User: The target is the bacterial co-chaperonin GroES: MSLRPLHDRVLVKRSDNETRTQSGIVIPDSAAEKPDQGEVIAVGPGRRNEAGERIAPDLRAGDRVLFGKYAGQAVKVNGDELLVLREEDILAVVER

The starting design is an antibody Fv: VH: QVQLQESGPGLVKPSQTLSLTCSFSGFSLSNWSYYIGWIRQPSGKGLEWLAYIARVLVPDYNPSLKSRLTISKDTSKNQVSLKITSVTAADTAVYFCARAKFYLLDYWGQGTLVTVSS VL: DIQMTQSTSSLSASVGDRVTITCRASQRIRNYLAWYQQKPGKAVKLLIYYASSLQSGVPSRFSGSGSGTDYTLTISSLQQEDFATYFCQQNYTPHSTFGQGTKLEIK

Predicted starting complex, target first:
Amino acid sequence: MSLRPLHDRVLVKRSDNETRTQSGIVIPDSAAEKPDQGEVIAVGPGRRNEAGERIAPDLRAGDRVLFGKYAGQAVKVNGDELLVLREEDILAVVER
Amino acid sequence: QVQLQESGPGLVKPSQTLSLTCSFSGFSLSNWSYYIGWIRQPSGKGLEWLAYIARVLVPDYNPSLKSRLTISKDTSKNQVSLKITSVTAADTAVYFCARAKFYLLDYWGQGTLVTVSS
Amino acid sequence: DIQMTQSTSSLSASVGDRVTITCRASQRIRNYLAWYQQKPGKAVKLLIYYASSLQSGVPSRFSGSGSGTDYTLTISSLQQEDFATYFCQQNYTPHSTFGQGTKLEIK
Repeated sequence: MSLRPLHDRVLVKRSDNETRTQSGIVIPDSAAEKPDQGEVIAVGPGRRNEAGERIAPDLRAGDRVLFGKYAGQAVKVNGDELLVLREEDILAVVER
Repeated sequence: QVQLQESGPGLVKPSQTLSLTCSFSGFSLSNWSYYIGWIRQPSGKGLEWLAYIARVLVPDYNPSLKSRLTISKDTSKNQVSLKITSVTAADTAVYFCARAKFYLLDYWGQGTLVTVSS
Repeated sequence: DIQMTQSTSSLSASVGDRVTITCRASQRIRNYLAWYQQKPGKAVKLLIYYASSLQSGVPSRFSGSGSGTDYTLTISSLQQEDFATYFCQQNYTPHSTFGQGTKLEIK
């Protein structure tokens, strides 16, 4: 199965969850409100504006991103899970 | 250790199809981040990217050559193949395969020379 | 397409010299810039990625700098084994493009 994101869609692989303490106690509601992190796998070509021009997302495969906790749709590919997000669901690129 | 090796025909006649194989070890395309890329270099000239192939994404092709290129993979054999149809003398070059991590070519093969000649 | 320009095609220097090679992108590439070393008959070697990060196993005399559209590779004390062609690559987009290369000749 091969994927190609359309419009302003962005494929993201969710990063490991770091909300657990070393003792294994789950940090409750405050952890649920934190943005998730992930790595951008692929970026769509962008939506067209009213003049017909494509407006490419300001994102690149390999970017590490923060995004809304319940944003996007999960897609299962060969036993692994990817998220399909829209550009607007992405809050920030984590810079080095 | 990461290793890649190209194999190809050496000599191809004009109008024929050029077929190349990249055999690699020390990593797998099952990792989301890894691609195999093909790059070529005519004698004394610069590098030209040809194609990328990854685990789940549609292949990317150089637009100027897209109608003539086909890239495919055999993940169980750690092999990637590239075909270039309707070759001419302009396709004479050293052909490299390389591992890419999100378009960064961190390990390259040594390259294989392909000459297109009558 | 993002064009990559290396304005110097060849450069002569002596062992011990500090050498700077430049690369310019036709548009912003957000530091997704790599430097490679090519010697005849050998596999191409990655030196620098993300503009300034040194690849594992590369001697520390190699460094990268720059941002936006202008990037440099510096060899702080040239060694005999550094005779090679050096080229940059933007890896910001899937359509990878390379500079024309700068051949470094040791006097």

How does it sit?

Advisor: All structures and binding effects here are computed predictions, not laboratory measurements. Numbering runs sequentially along each chain.

The heavy-chain loops cover the target's N-terminal segment and the strands around Ile41 and Val77. The light chain meets target Arg60, Asp63 and Arg96. Each round is compared with the reference, the best design so far.

User: Heavy-chain Ser33 grazes target Glu39, and light-chain Tyr92 rests against target Arg60. What does heavy-chain S33K/light-chain Y92F do to affinity?

Advisor: It leaves predicted affinity about the same, so the reference stands. Lys33 finds no steady partner, and Phe92 still meets target Arg60, suggesting the ring suffices. Heavy-chain Trp32 shifts from target Val77 and Asp80 toward Glu39 and Ile41.

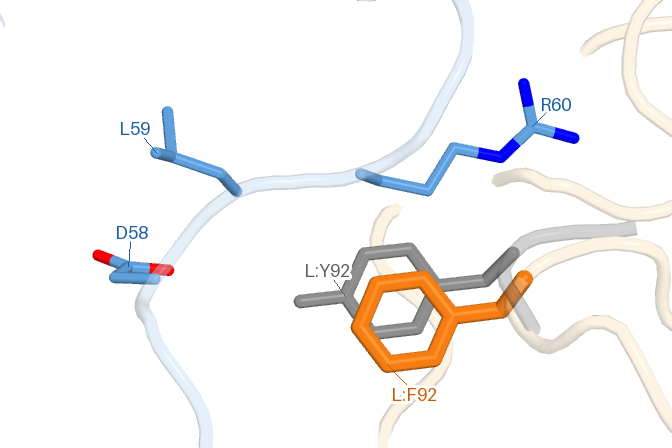
Light-chain Y92F is shown with the old side chain gray, the new one orange, and target Asp58, Leu59 and Arg60 blue. Only one of the repeated predictions is pictured each time, with dashes for its possible hydrogen bonds; the text follows the consensus of the predictions, so the two can differ.

User: Heavy-chain Phe102 lies against target Glu39, Ile41, Ala61 and Gly62. Does F102Y weaken binding?

Advisor: No, predicted binding is essentially unchanged. Tyrosine keeps that packing and adds a hydrogen bond to target Glu39, which may only repay the cost of taking its hydroxyl out of water.

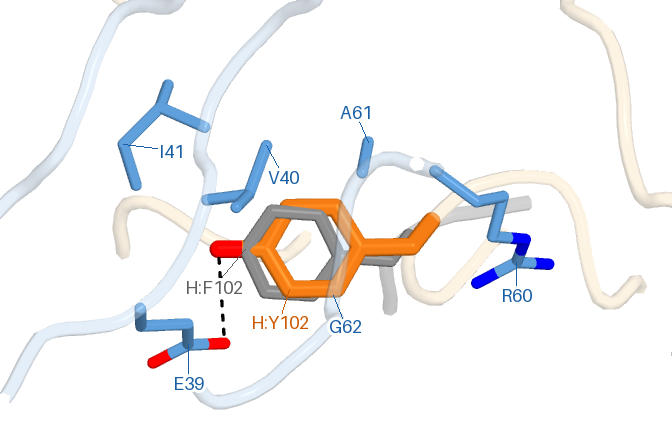
Heavy-chain F102Y appears with target Glu39, Ile41 and Ala61.

User: Heavy-chain Val56 touches target Val77 and pairs backbones with Leu3, while heavy-chain Leu57 touches target Ile41 and Ala42. True or false: V56F/L57P strengthens binding.

Advisor: False; modelled binding barely moves. Phe56 now meets target Leu3, Leu11 and Ala42, and Pro57 meets target Ser2. The new packing may offset the lost contacts.

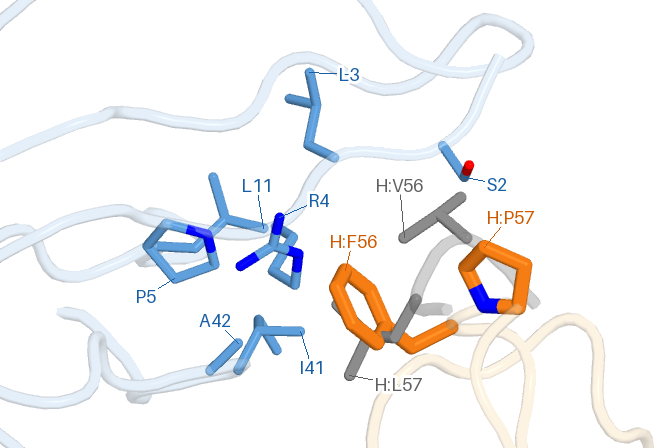
Heavy-chain V56F/L57P appears with target Ser2, Leu3, Leu11 and Ala42.

User: Light-chain Arg30 forms a salt bridge with target Asp63. Should I prioritize R30M?

Advisor: No, predicted binding falls sharply. The complex has no reliable pose, so new contacts are unknown. Methionine is long but neutral, which points to the missing charge.

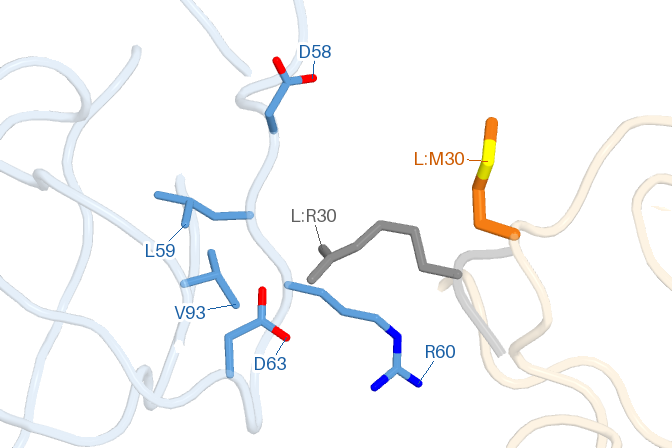
Light-chain R30M appears with target Arg60 and Asp63.

User: Heavy-chain Phe102 covers the target's Ile41 patch, while light-chain Arg28 has no steady contact. How does heavy-chain F102M/light-chain R28F fare?

Advisor: Far worse in the prediction, with no dependable placement. Losing the ring at 102 is a plausible cause, but this round cannot separate the substitutions.

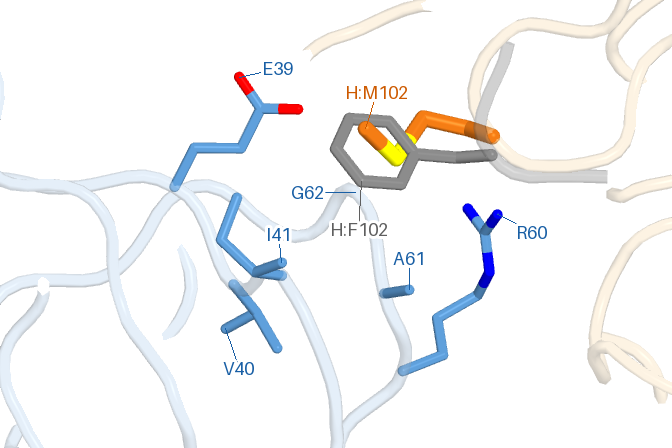
Heavy-chain F102M appears with target Glu39, Ile41 and Ala61.

User: Heavy-chain Trp32 touches target Lys13, Val77 and Leu82 and hydrogen-bonds to Asp80. Heavy-chain Val56 meets target Leu3 and Val77. What does W32Y/V56Q do to affinity?

Advisor: It greatly reduces predicted affinity and leaves the pose uncertain. A smaller ring and a polar amide together may cover the hydrophobic surface around target Val77 poorly.

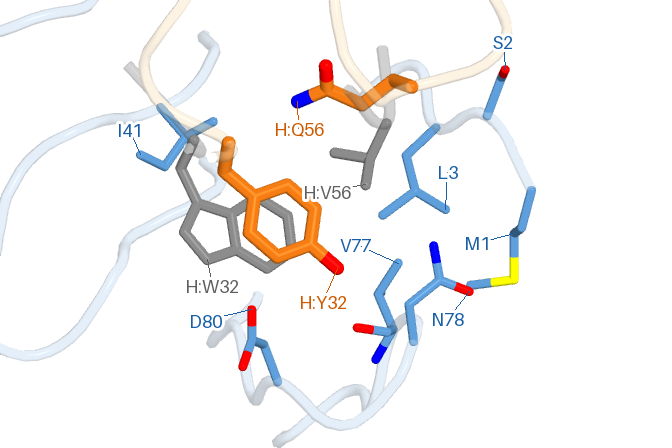
Heavy-chain W32Y/V56Q is overlaid on the reference pose beside target Leu3, Val77 and Asp80.

User: Heavy-chain Val58 touches target Ser2 and Arg4 and pairs backbones with Leu3. Does V58I weaken binding?

Advisor: No, computed binding stays about level. Ile58 has no steady contact, but heavy-chain Trp32 gains target Ile41 and heavy-chain Ser33 hydrogen-bonds to target Glu39, perhaps compensating.

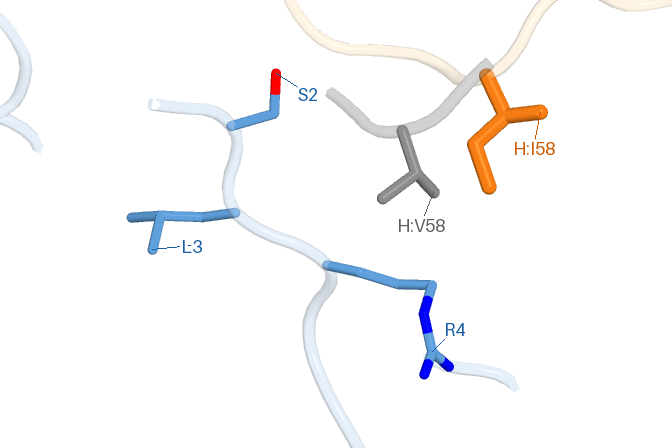
Heavy-chain V58I appears with target Ser2, Leu3 and Arg4.

User: True or false: light-chain R30Y, replacing the arginine paired with target Asp63, strengthens binding.

Advisor: False; predicted binding is much weaker, with no trustworthy pose. A ring and hydroxyl apparently cannot replace the salt bridge.

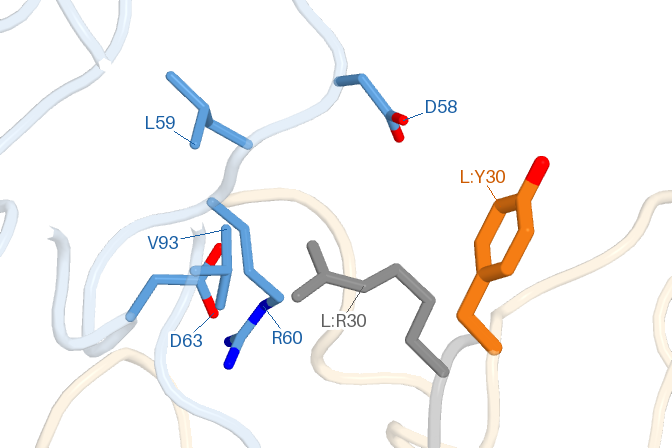
Light-chain R30Y appears with target Arg60 and Asp63.

User: Should I prioritize light-chain R30H, at that same contact with target Asp63?

Advisor: No, expected binding drops steeply, and the placement is again unresolved. Histidine is shorter and mostly neutral, so this site probably needs arginine's charge and reach.

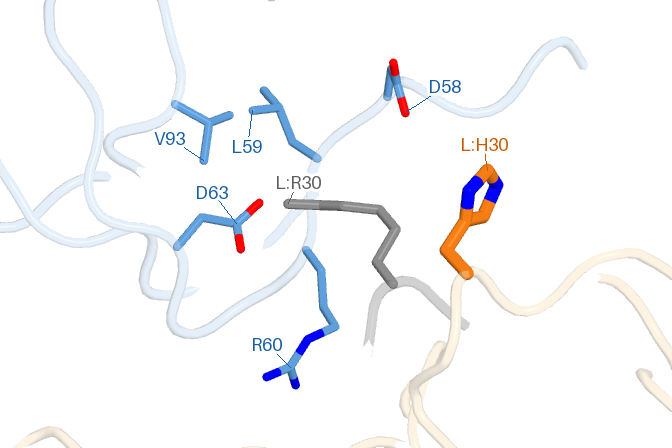
Light-chain R30H appears with target Asp63 and Val93.

User: Heavy-chain Tyr35 only brushes target Ile41 and Ala61. How does Y35R fare against the reference?

Advisor: It is predicted to fare better and becomes the reference. Arg35 hydrogen-bonds to the backbone of target Ile41, probably helped by its long, flexible side chain. Heavy-chain Trp32 gains target Ile41 and heavy-chain Ser33 bonds to target Glu39, while heavy-chain Phe102 loses its backbone bond to target Arg60. Those shifts also accompany the neutral V58I, so arginine's own bond is the likelier cause.

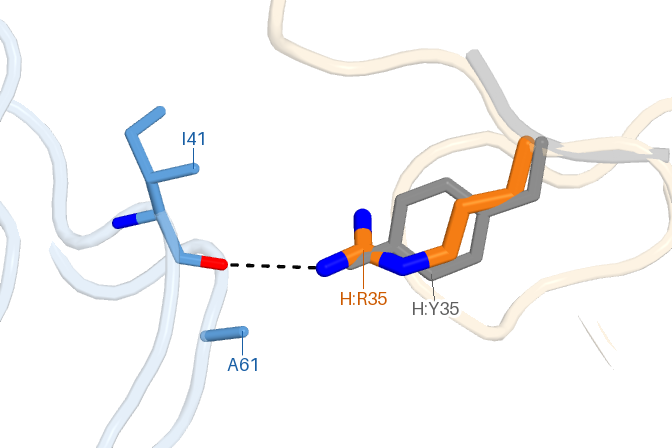
Heavy-chain Y35R appears with target Ile41 and Ala61.

User: Heavy-chain Val56 meets target Leu3 and Val77, and heavy-chain Phe102 covers the target's Ile41 patch. What does V56K/F102H do to affinity?

Advisor: It sharply reduces predicted affinity, and no reliable pose emerges. Both substitutions put polar groups where hydrophobic ones pack, and either could be responsible.

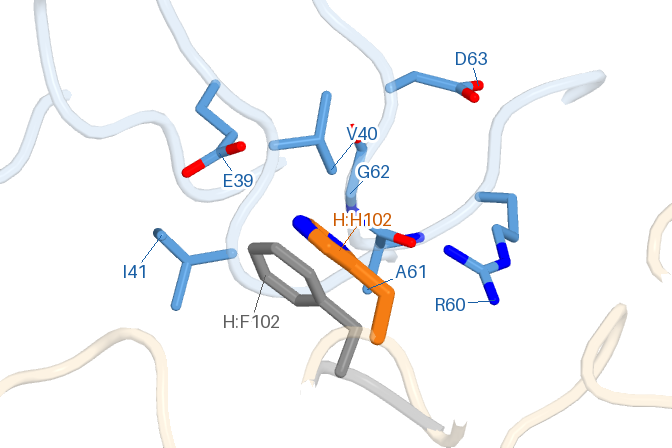
Heavy-chain F102H is overlaid on the reference pose beside target Glu39, Ile41 and Ala61.

User: Light-chain Tyr32 leans on target Arg60 and hydrogen-bonds to Asp63. Does Y32F weaken binding?

Advisor: No, modelled binding is about the same. Phe32 keeps the packing without the hydrogen bond, and light-chain Asn91 loses a bond to target Arg60. The hydroxyl seems dispensable.

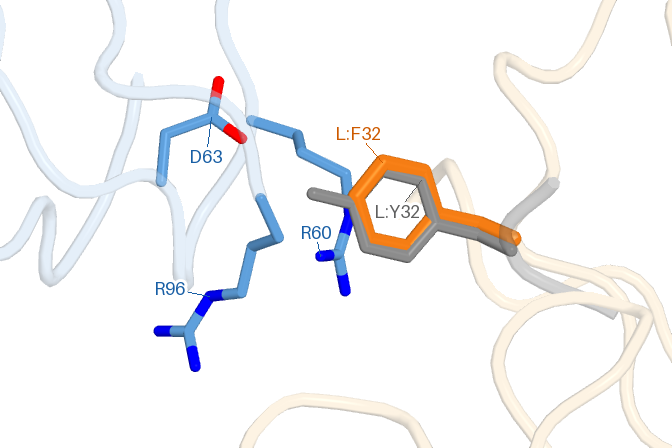
Light-chain Y32F appears with target Arg60, Asp63 and Arg96.

User: True or false: light-chain Y32H, at the same contacts with target Arg60 and Asp63, strengthens binding.

Advisor: False; predicted binding is essentially unchanged. His32 gives up target Asp63 but both touches and hydrogen-bonds to Arg60. Several kinds of ring apparently serve here.

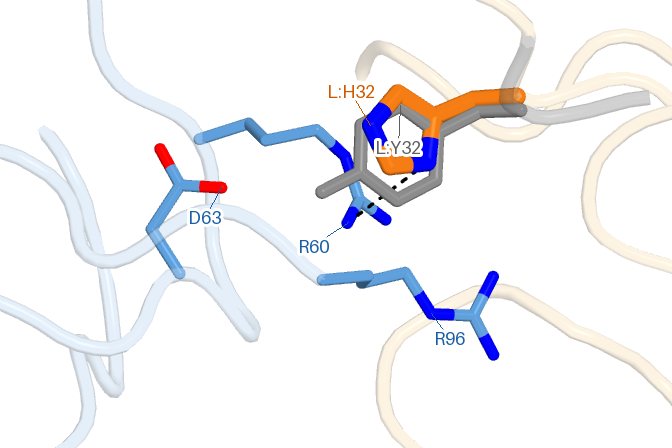
Light-chain Y32H appears with target Arg60, Asp63 and Arg96.

User: Heavy-chain Arg55 forms a salt bridge with target Asp80, and heavy-chain Val58 lies along target Ser2, Leu3 and Arg4. Should I prioritize R55L/V58D?

Advisor: Yes, predicted binding rises, and both join Y35R in the reference. Leu55 loses the bridge and only grazes target Met1 and Asn78. Asp58 hydrogen-bonds to target Ser2 and forms a salt bridge with Arg4, while the light-chain Tyr92 backbone bonds to target Arg60. The new charge pair may outweigh the old, though neither substitution is tested alone.

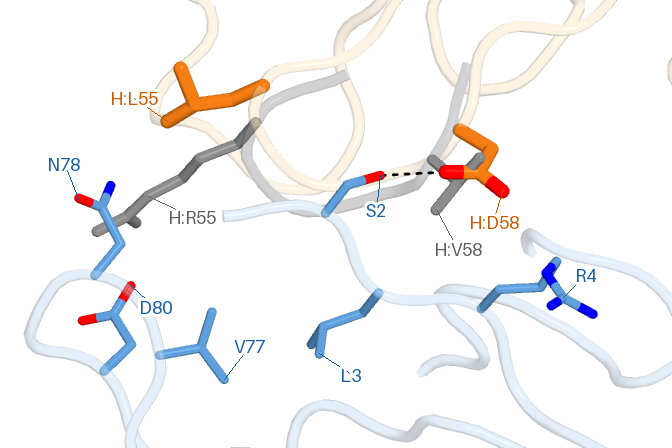
Heavy-chain R55L/V58D appears with target Ser2, Arg4, Asn78 and Asp80.

User: Heavy-chain Trp32 now spans target Lys13, Ile41, Val77, Asp80 and Leu82. How does W32L fare?

Advisor: About equally in the prediction, so tryptophan stays. Leu32 keeps only target Ile41 and Asp80. The contacts do not explain why this costs so little.

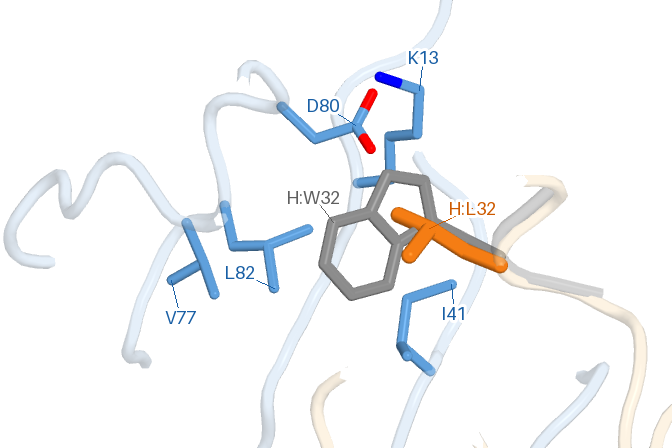
Heavy-chain W32L appears with target Lys13, Ile41, Val77 and Asp80.

User: What does heavy-chain F102A, replacing the ring against target Glu39, Ile41, Ala61 and Gly62, do to affinity?

Advisor: It greatly reduces computed affinity. Ala102 makes only a backbone hydrogen bond to target Arg60. A methyl group is probably too small to cover the patch.

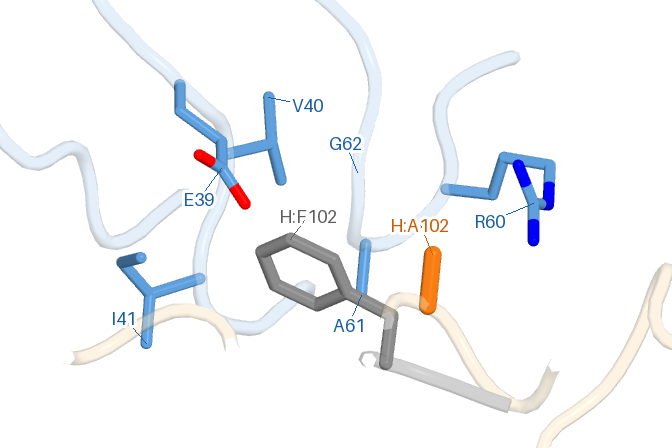
Heavy-chain F102A appears with target Glu39, Ile41 and Gly62.

User: Heavy-chain Val56 still touches target Val77 and pairs backbones with Leu3. Does V56Y weaken binding?

Advisor: No, predicted binding is stronger, and V56Y joins the reference. Tyr56 keeps both contacts and adds packing and a hydrogen bond with target Asn78. Heavy-chain Leu57 also picks up target Ile41, and light-chain Tyr50 bonds to target Glu95. A ring with a polar tip probably suits the adjoining valine and asparagine.

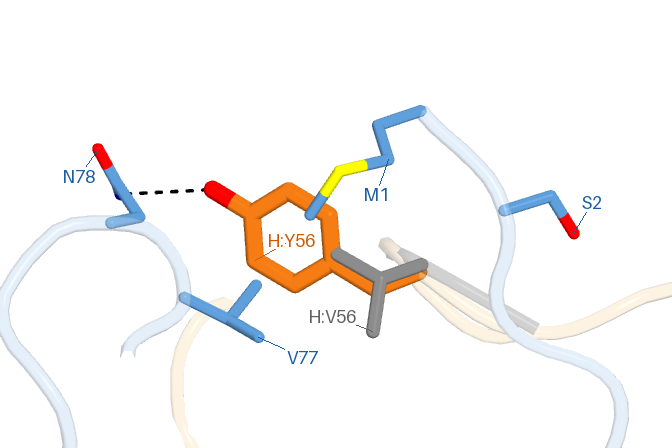
Heavy-chain V56Y appears with target Val77 and Asn78.

User: True or false: heavy-chain F102H alone, changing the ring on the target's Ile41 patch, strengthens binding.

Advisor: False; predicted binding is weaker, so phenylalanine stays. His102 hydrogen-bonds to target Glu39 and keeps Ala61 and Gly62, but both it and heavy-chain Leu57 lose target Ile41. A smaller, polar ring seems to cover that hydrophobic residue less well.

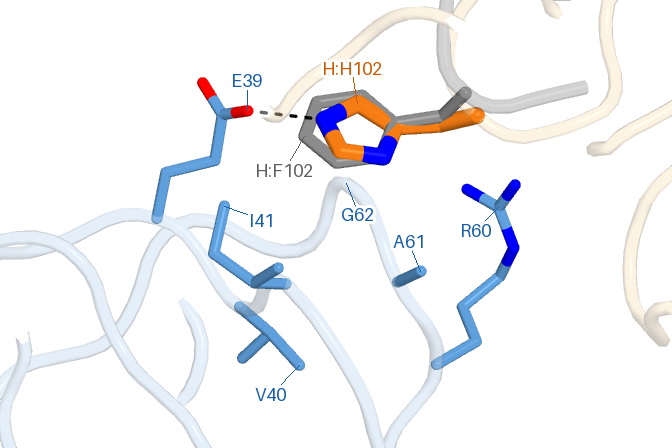
Heavy-chain F102H appears with target Glu39, Ile41 and Ala61.

User: Which design comes out best?

Advisor: The one carrying heavy-chain Y35R/R55L/V56Y/V58D, which has a confidently modelled interface and is predicted to bind far better than the start: VH: QVQLQESGPGLVKPSQTLSLTCSFSGFSLSNWSYRIGWIRQPSGKGLEWLAYIALYLDPDYNPSLKSRLTISKDTSKNQVSLKITSVTAADTAVYFCARAKFYLLDYWGQGTLVTVSS VL: DIQMTQSTSSLSASVGDRVTITCRASQRIRNYLAWYQQKPGKAVKLLIYYASSLQSGVPSRFSGSGSGTDYTLTISSLQQEDFATYFCQQNYTPHSTFGQGTKLEIK

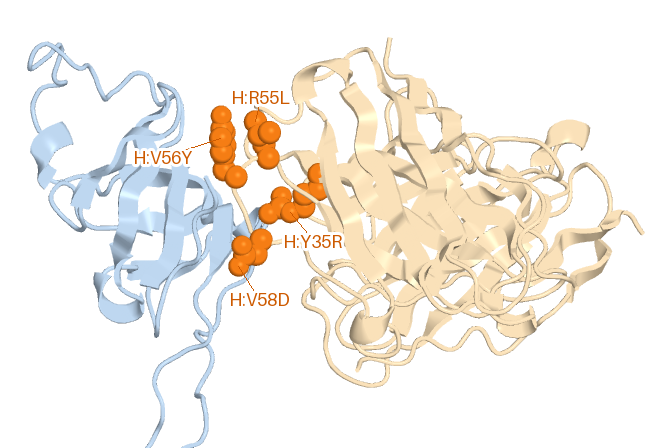
The final complex shows the target pale blue and the binder pale orange, with substituted side chains as orange spheres.

User: What does this target want from a binder?

Advisor: The predictions favor two anchors: arginine at light-chain 30, pairing with target Asp63 and, in the final design, Glu95; and phenylalanine or tyrosine at heavy-chain 102, over target Ile41 and Ala61.

They also favor heavy-chain Arg35 reaching the target's Ile41 backbone, heavy-chain Tyr56 against target Val77 and Asn78, and heavy-chain Asp58, tested together with Leu55, facing target Arg4. Light-chain 32 and 92 tolerate other rings beside target Arg60, and heavy-chain 32 accepts leucine.

They argue against removing the charge at light-chain 30 or shrinking the ring at heavy-chain 102. Glutamine and lysine at heavy-chain 56 are suspect, though seen only in paired substitutions. An added hydrogen bond appears most useful when the hydrophobic packing around it survives.